Side-chain swaps in a minibinder against a DUF1805 domain-containing protein

Target sequence: MVRVIPLQIEAWSAVGVEVILPKTTLLAITAGDGYIMCGALDVQLLNEKLKDRHIIAGRAVGVRTLQQLLDAPLESVTDAAEAIGIKVGMSGQEAICILAKAAS

Starting binder sequence: QEEEEAESIAEFLRYLRRLLRQLISRFRELRRRFFGSRRSRRRFKRLQANAIDIIATAFLRLYRHPFGDDDADDFFEEIEEIAEEFAEEIEKD

The predicted pose of the binder on its target:
Amino acid sequence: MVRVIPLQIEAWSAVGVEVILPKTTLLAITAGDGYIMCGALDVQLLNEKLKDRHIIAGRAVGVRTLQQLLDAPLESVTDAAEAIGIKVGMSGQEAICILAKAAS
Amino acid sequence: QEEEEAESIAEFLRYLRRLLRQLISRFRELRRRFFGSRRSRRRFKRLQANAIDIIATAFLRLYRHPFGDDDADDFFEEIEEIAEEFAEEIEKD
């Protein structure tokens, strides 16, 4: 089952995505030209095998809800995310604001 | 055996296609509720494209996909093509 949820995060619009799978729930939030995601995101693969796609993304681990994803520190970020100021350790909410502001 | 592997690949692709169709349909429902400027429509299309990438990146890790790890870019292209086909199909309904 797939859910698409409009979100308002500070002054910015974003979209939450929940994919309910047999053994896990996939959690992500997208704004602007990128997204943050639960532990299913393979940042190393994106940086190494998909480098030419310049994917702007960050991952947080141990999250089970969209609110937890917003509150949790990013454990890893793609090179393209770092290039626009998204860093390991910042909250998912802070990353979403950066994504939305960069695209505004 | 090759036949059993081919059926497993087909089952994986059917499941993935079902999720992509749900994603596109949910985005279309959301768009119908918000009439907007040309800028709002471009932003919405970008968010939909991001969501398609979310599914693609997750499936590269969570499931052993039939394309192998070295073919990740080909997998992404196929997912994007499938999603575009669904978006066009759903738009016409």

The target is a DUF1805 domain-containing protein, possibly just one domain of it, and the binder has 93 residues in three helices. All structures and effects on binding described here come from computation, not experiment.

The site is a largely hydrophobic surface of strands and helices with several charged residues. Binder helix 1 lies over target Val2, Val4, Pro6, Val15, Val19 and Leu21. Helix 2 runs from target Asp33 across Thr30, Tyr35 and Met37 to Asp42 and Leu45, and helix 3 meets target Lys49, Leu50 and Arg53. Each mutant is made from, and compared with, the best design so far, initially the starting binder. Residues belong to the binder unless marked as the target's.

The first mutant combines Ile52 to Val, Leu62 to Tyr and Phe76 to Leu, which per the model probably lowers affinity. Phe76 in helix 3 rests against target Leu50, Arg53 and Ile55, whereas the smaller leucine reaches target Lys49 and Leu50. In helix 2, Tyr62 leans on target Leu21 and Thr24, which the leucine only grazed, and position 52 makes no lasting contact either way. Thr57 and Ala58 also lose hydrophobic contacts. Giving up the broad phenyl ring may matter, but the three swaps cannot be separated, and none is kept.

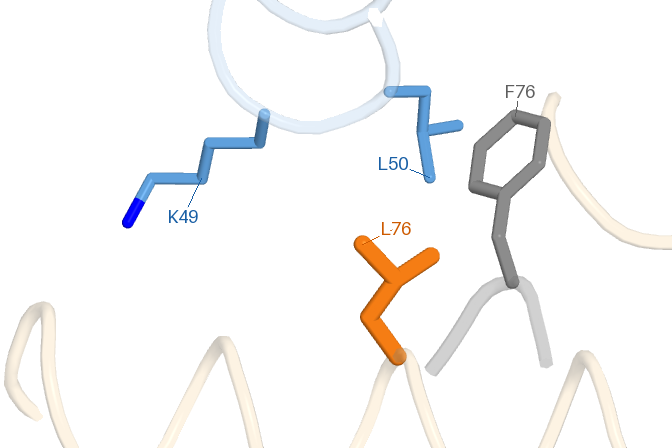
Phe76 to Leu near target Lys49 and Leu50, with the old binder laid onto the new pose, the old side chain gray, the new one orange and target residues blue. Only one of the repeated predictions is pictured each time, with dashes for its possible hydrogen bonds; only those that persist from model to model count as bonds in the text.

If Arg46 is changed to Lys, the binder is expected to bind about equally well. Arg46 in helix 2 forms a salt bridge with Asp33 in a target loop. Lysine still lies against that aspartate, though without the bridge, so a positive charge nearby may be enough. Arginine stays.

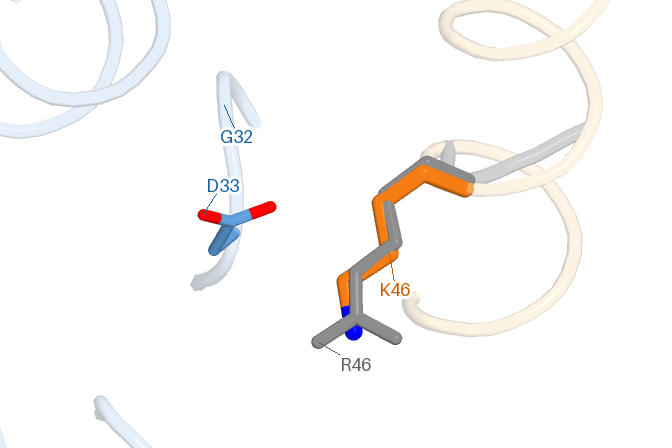
Arg46 to Lys beside target Gly32 and Asp33.

Given Ile54 to Arg, predicted binding drops sharply. Ile54 sits in the middle of helix 2, against Ala28, Tyr35 and Met37 on the target's strands. With arginine there, the model cannot place the binder reliably. A long, charged side chain is presumably hard to bury in a patch that suits a compact hydrocarbon, and the swap is discarded.

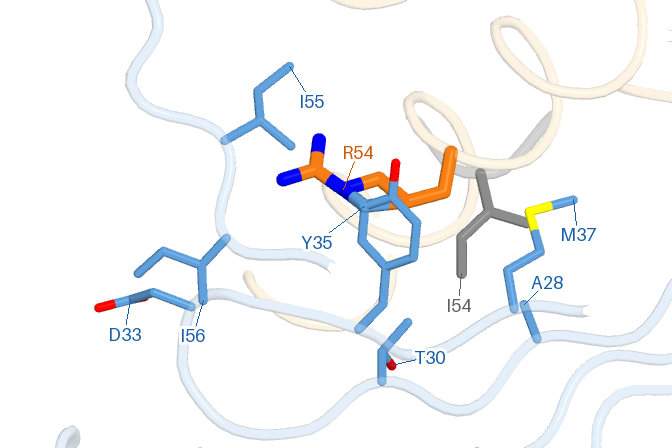
Ile54 to Arg among target residues including Ala28, Tyr35 and Met37.

For the Glu80 to Leu mutant, modelled binding improves. Glu80 in helix 3 forms a salt bridge with target Arg53, while leucine nestles against both that arginine and target Leu50. Covering nonpolar surface seems to be worth more here than the ion pair, which has to compete with water. Nearby, Asp73 takes over from Asp70 as the partner of target Lys49. Further off, Asp53 gains a hydrogen bond to target Tyr35 and Ile55 meets target Val19, while Thr57 and Ala72 each give up a hydrophobic contact. This mutant becomes the best design so far, and Leu80 is carried forward.

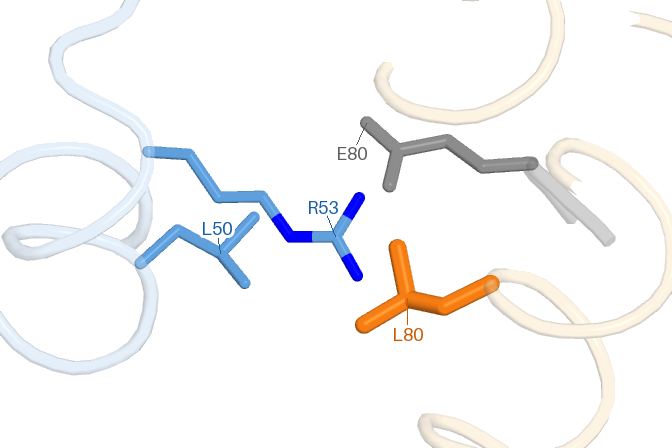
Glu80 to Leu near target Leu50 and Arg53, with the old binder laid onto the new pose.

With Arg46 to Lys made in this new background, the predicted outlook for binding is neutral. Lysine again touches target Asp33 without forming the salt bridge, and Asp53 loses its hold on target Tyr35 at no evident cost. The two basic residues appear nearly interchangeable, and arginine is retained.

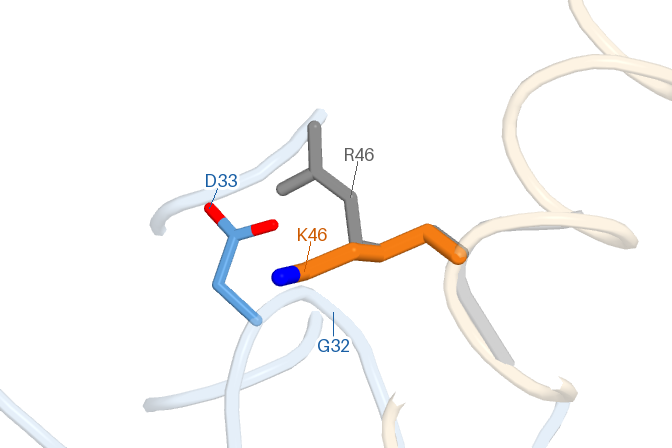
Arg46 to Lys in the Leu80 binder, beside target Gly32 and Asp33.

In this model, Phe27 to Trp, Asp73 to Tyr and Leu80 to Ala together appear to leave the binder far worse at binding. Before the swaps, Phe27 in helix 1 covers target Val4 and Val15, Asp73 pairs with target Lys49, and Leu80 covers target Leu50 and Arg53. No dependable complex emerges afterwards. Crowding by tryptophan, the lost charge and the shortened side chain at 80 could each contribute. All three are dropped.

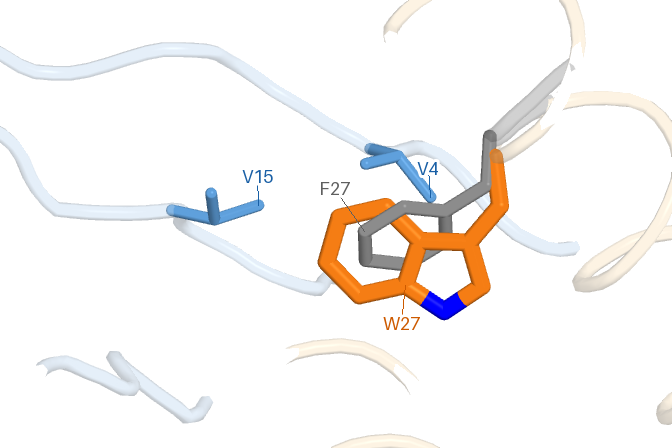
Phe27 to Trp next to target Val4 and Val15.

Per the model, combining Ile54 to Lys, Arg61 to Glu and Arg64 to Gln probably lowers affinity a great deal. In the best design so far, Arg61 lies along target Ala40 and Asp42, and Arg64 forms a salt bridge with that same aspartate. The mutant's position on the target is too uncertain for its contacts to be read. It puts a charge in the hydrophobic site at 54 and leaves target Asp42 facing an acid instead of two bases. Either could outweigh any relief of repulsion between Arg61 and target Arg59, and the set is rejected.

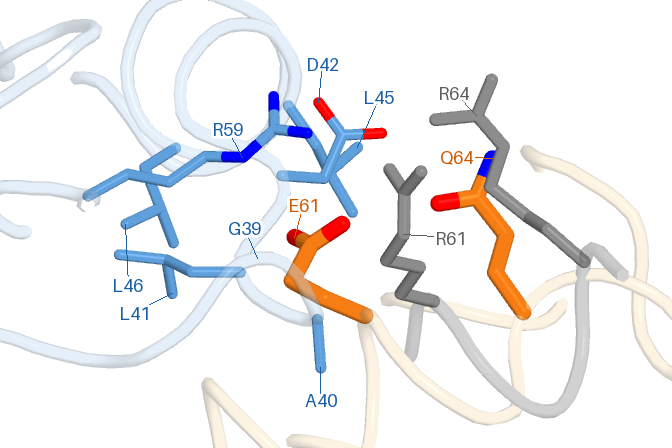
Arg61 to Glu and Arg64 to Gln around target Ala40, Asp42 and Arg59.

If Phe27 to Lys, Asp53 to Glu and Leu60 to Ser are made together, the binder is predicted to bind much worse. Phe27 normally covers target Val4 and Val15, and in helix 2 Asp53 hydrogen-bonds to target Tyr35 while Leu60 touches target Leu45. The model finds no trustworthy arrangement for the mutant. Making two hydrophobic contacts polar is a plausible cause, although the longer acid is not tested alone. Nothing is carried forward.

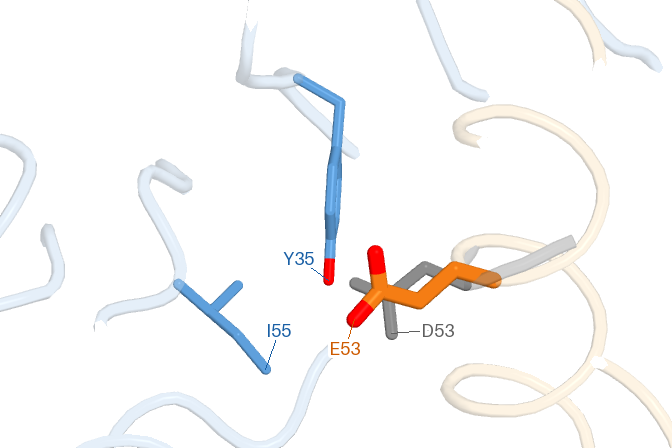
Asp53 to Glu beside target Tyr35 and Ile55.

Given Gln22 to Val, Asn50 to Gln and Arg61 to Val, computed binding falls steeply. Gln22 in helix 1 hydrogen-bonds to the backbone of target Val2, and valine keeps only the nonpolar contact. Asn50 in helix 2 hydrogen-bonds to target Thr30 and the backbone of target Gly32, but the longer glutamine bonds to the backbone of target Asp33 instead. Val61 touches target Asp42 without offering a countercharge and misses target Ala40. These polar contacts may depend on exact reach and chemistry, though no single swap can be blamed. The mutant is set aside.

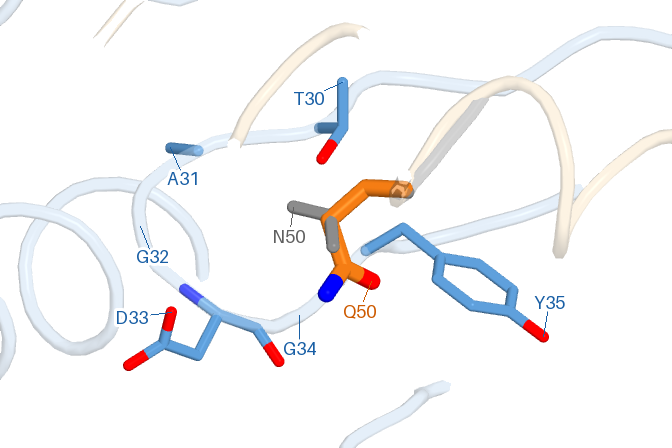
Asn50 to Gln beside target Thr30, Gly32 and Asp33.

For the mutant with Phe27 to Met, Arg46 to Leu and Arg64 to His, predicted binding deteriorates greatly. Met27 keeps contact with target Val4 but not Val15. Leu46 lies against target Gly32 and Asp33 with no charge to offer, and His64 does not engage target Asp42. Arg26 and Asp53 also lose hydrogen bonds. Leaving both target aspartates without their salt bridges may account for much of the decline, and the swaps are not kept.

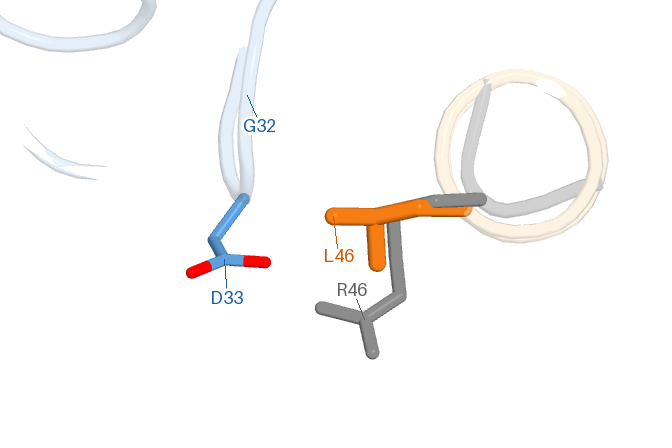
Arg46 to Leu beside target Gly32 and Asp33.

The modelled outlook for Leu62 to Met is neutral. Leucine only brushes target Leu21, and the more flexible methionine settles against it. The closer contact brings no clear benefit, which suggests that this position is peripheral. Leu62 stays.

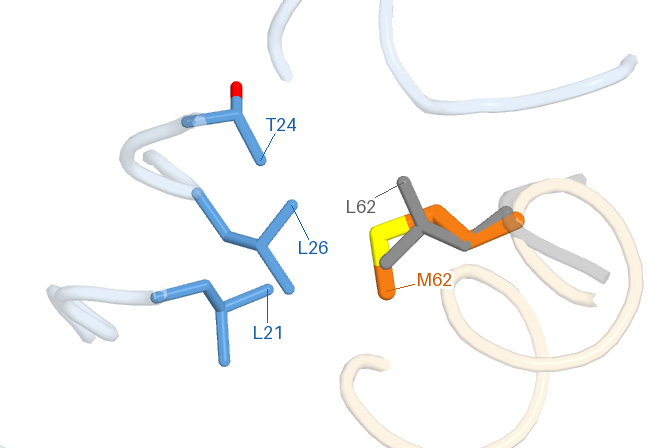
Leu62 to Met near target Leu21, Thr24 and Leu26.

In this model, Phe34 to Val, Asp53 to Ala and Leu60 to Phe appear to leave the binder worse at binding. Position 34, in a loop, has no sustained target contact with either residue. Ala53 gives up the hydrogen bond and close contact with target Tyr35, while Phe60 touches target Leu45 as leucine did. Several hydrophobic contacts shift elsewhere, including Leu80 leaving target Arg53. Asp53 also loses its contacts in a neutral mutant, so that loss is not a sufficient explanation. The set is discarded.

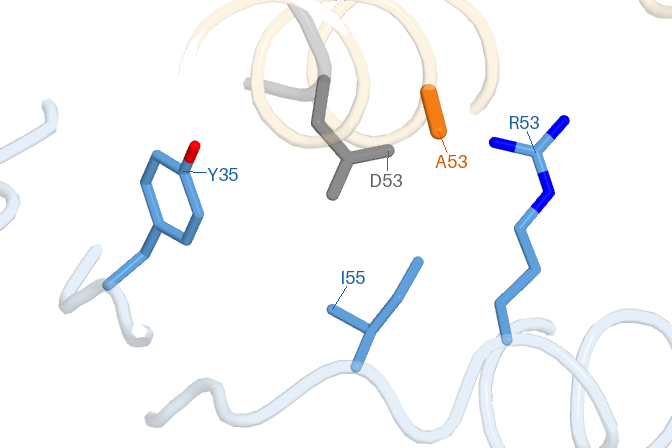
Asp53 to Ala near target Tyr35, Arg53 and Ile55.

Per the model, Arg64 to Gly probably reduces affinity. The salt bridge to target Asp42 disappears, and glycine offers no contact in its place. In helix 3, Asp73 switches from target Lys49 to target Arg53, and Phe76 leaves target Leu45. The lost ion pair is a likely cause, though glycine may also loosen the end of helix 2. Arg64 is retained.

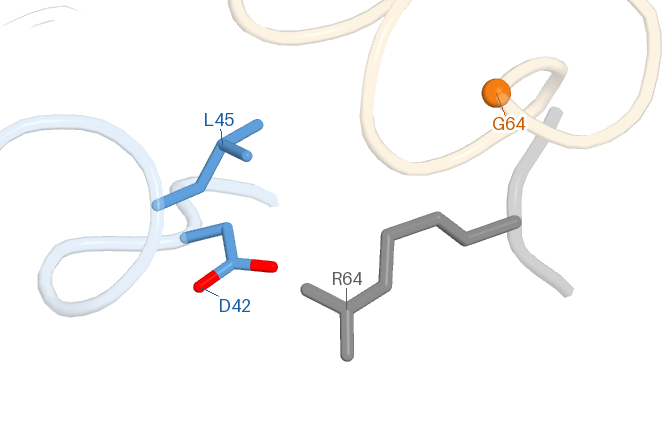
Arg64 to Gly near target Asp42 and Leu45.

If Arg46 is changed to Tyr, the binder is expected to bind far worse. The salt bridge to target Asp33 is gone, and the ring only skims target Gly32 and Asp33. Since lysine is tolerated even without a bridge, the position seems to need a flexible, positively charged side chain more than one exact geometry. Tyrosine is rejected.

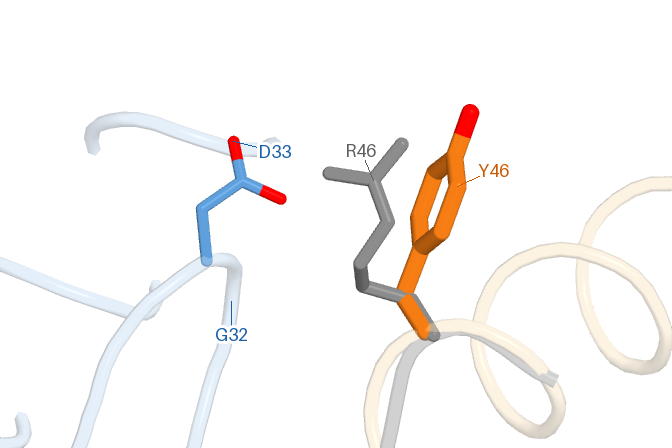
Arg46 to Tyr beside target Gly32 and Asp33.

Given Gln1 to Asn, predicted binding stays about level. Neither residue at the binder's amino terminus engages the target. The hydrogen bond from Asp53 to target Tyr35 lapses, again suggesting that it is dispensable. Gln1 remains.

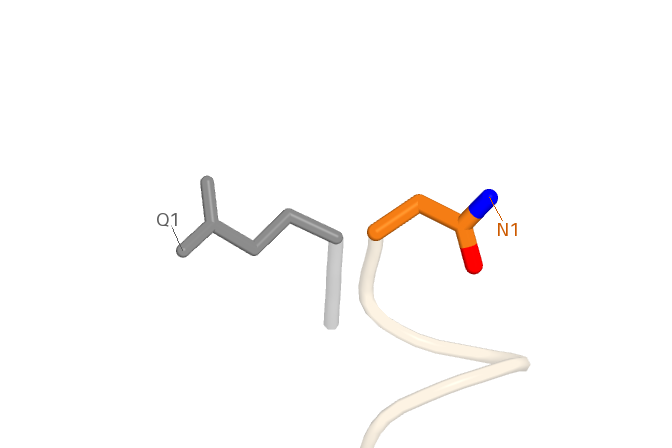
Gln1 to Asn, with no target residue close enough to be drawn.

For the mutant with Arg26 to Ser, Arg46 to His and Thr57 to Ile, modelled binding deteriorates severely. Ser26 in helix 1 still touches target Val4 but loses arginine's hydrogen bond to the backbone of target Val2. His46, probably uncharged, replaces the salt bridge to target Asp33 with a hydrogen bond. Ile57 in helix 2 keeps threonine's contact with target Leu46 but lacks the hydroxyl that bonded to target Tyr35, from which Asp53 also withdraws. The weakened polar contacts may add up, and none of the swaps is adopted.

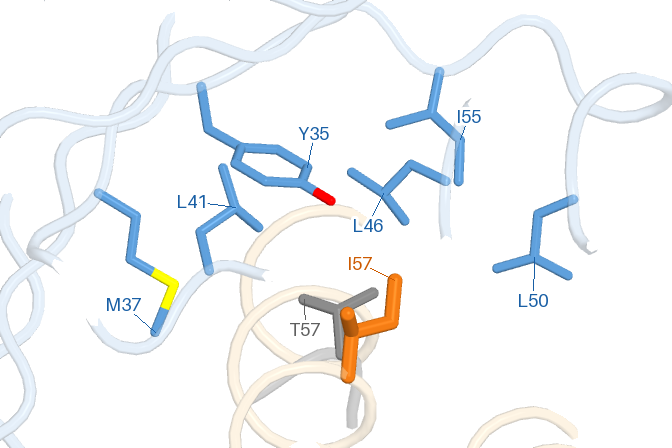
Thr57 to Ile among target residues including Tyr35, Leu41 and Leu46.

With Tyr15 to Leu, Ile24 to Arg and Pro66 to Glu, the predicted outlook for binding is positive. Tyr15 in helix 1 rests on target Leu21 and Pro22, whereas leucine only grazes target Leu21. Position 24 in helix 1 and position 66 in helix 2 have no lasting target contact before or after. Elsewhere, Leu47 gains target Val15 and Ile54 gains target Thr30, while Phe76 loses target Leu50. These contacts do not readily explain the gain. Replacing a helical proline and adding charges away from the interface might suit the binder's own fold, but no swap can be credited individually. All three are kept.

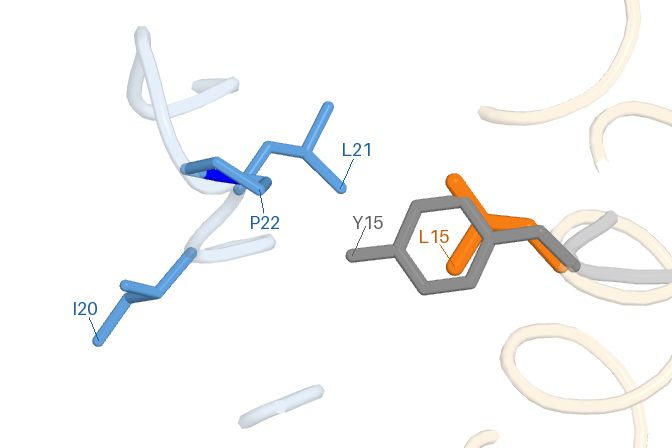
Tyr15 to Leu near target Ile20, Leu21 and Pro22.

That mutant is the best design overall. It differs from the start by Tyr15 to Leu, Ile24 to Arg, Pro66 to Glu and Glu80 to Leu, and it is predicted to bind better, with a confidently modelled interface.

Final binder sequence: QEEEEAESIAEFLRLLRRLLRQLRSRFRELRRRFFGSRRSRRRFKRLQANAIDIIATAFLRLYRHEFGDDDADDFFEEILEIAEEFAEEIEKD

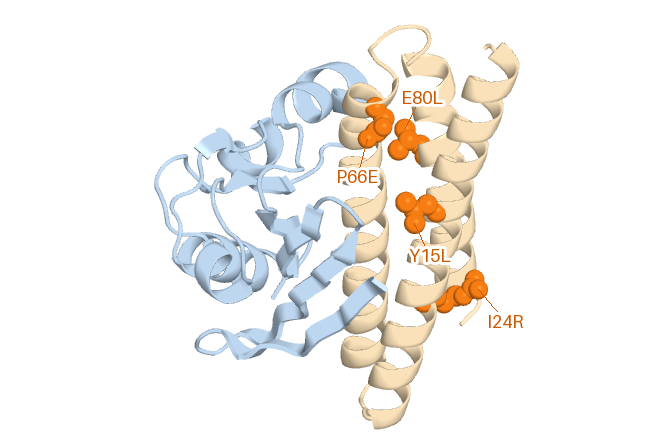
The whole final complex, with the target pale blue, the binder pale orange and the side chains that differ from the start as orange spheres.

Against this target, the predictions favor a hydrophobic center flanked by well-matched polar groups. Single swaps support isoleucine over arginine at 54, facing target Ala28, Tyr35 and Met37, and leucine over glutamate at 80, facing target Leu50. They also support arginine or lysine at 46 beside target Asp33, and arginine at 64 beside target Asp42.

Less directly, from grouped swaps and modelled contacts, the predictions favor hydrophobic side chains at 19, 23, 27, 30 and 47 over the target's strands, and at 60 and 76 against its helices. They favor keeping Gln22 and Arg26 for the backbone of target Val2, Asn50 for target Thr30 and Gly32, Thr57 for target Tyr35, Arg61 near target Asp42, and Asp73 for target Lys49. Position 1 appears tolerant, and closer contact at 62 adds little. The changes to avoid, by these predictions, are burying a charge in the hydrophobic center, removing the positive charges that face the target's two aspartates, and giving up several hydrogen bonds at once.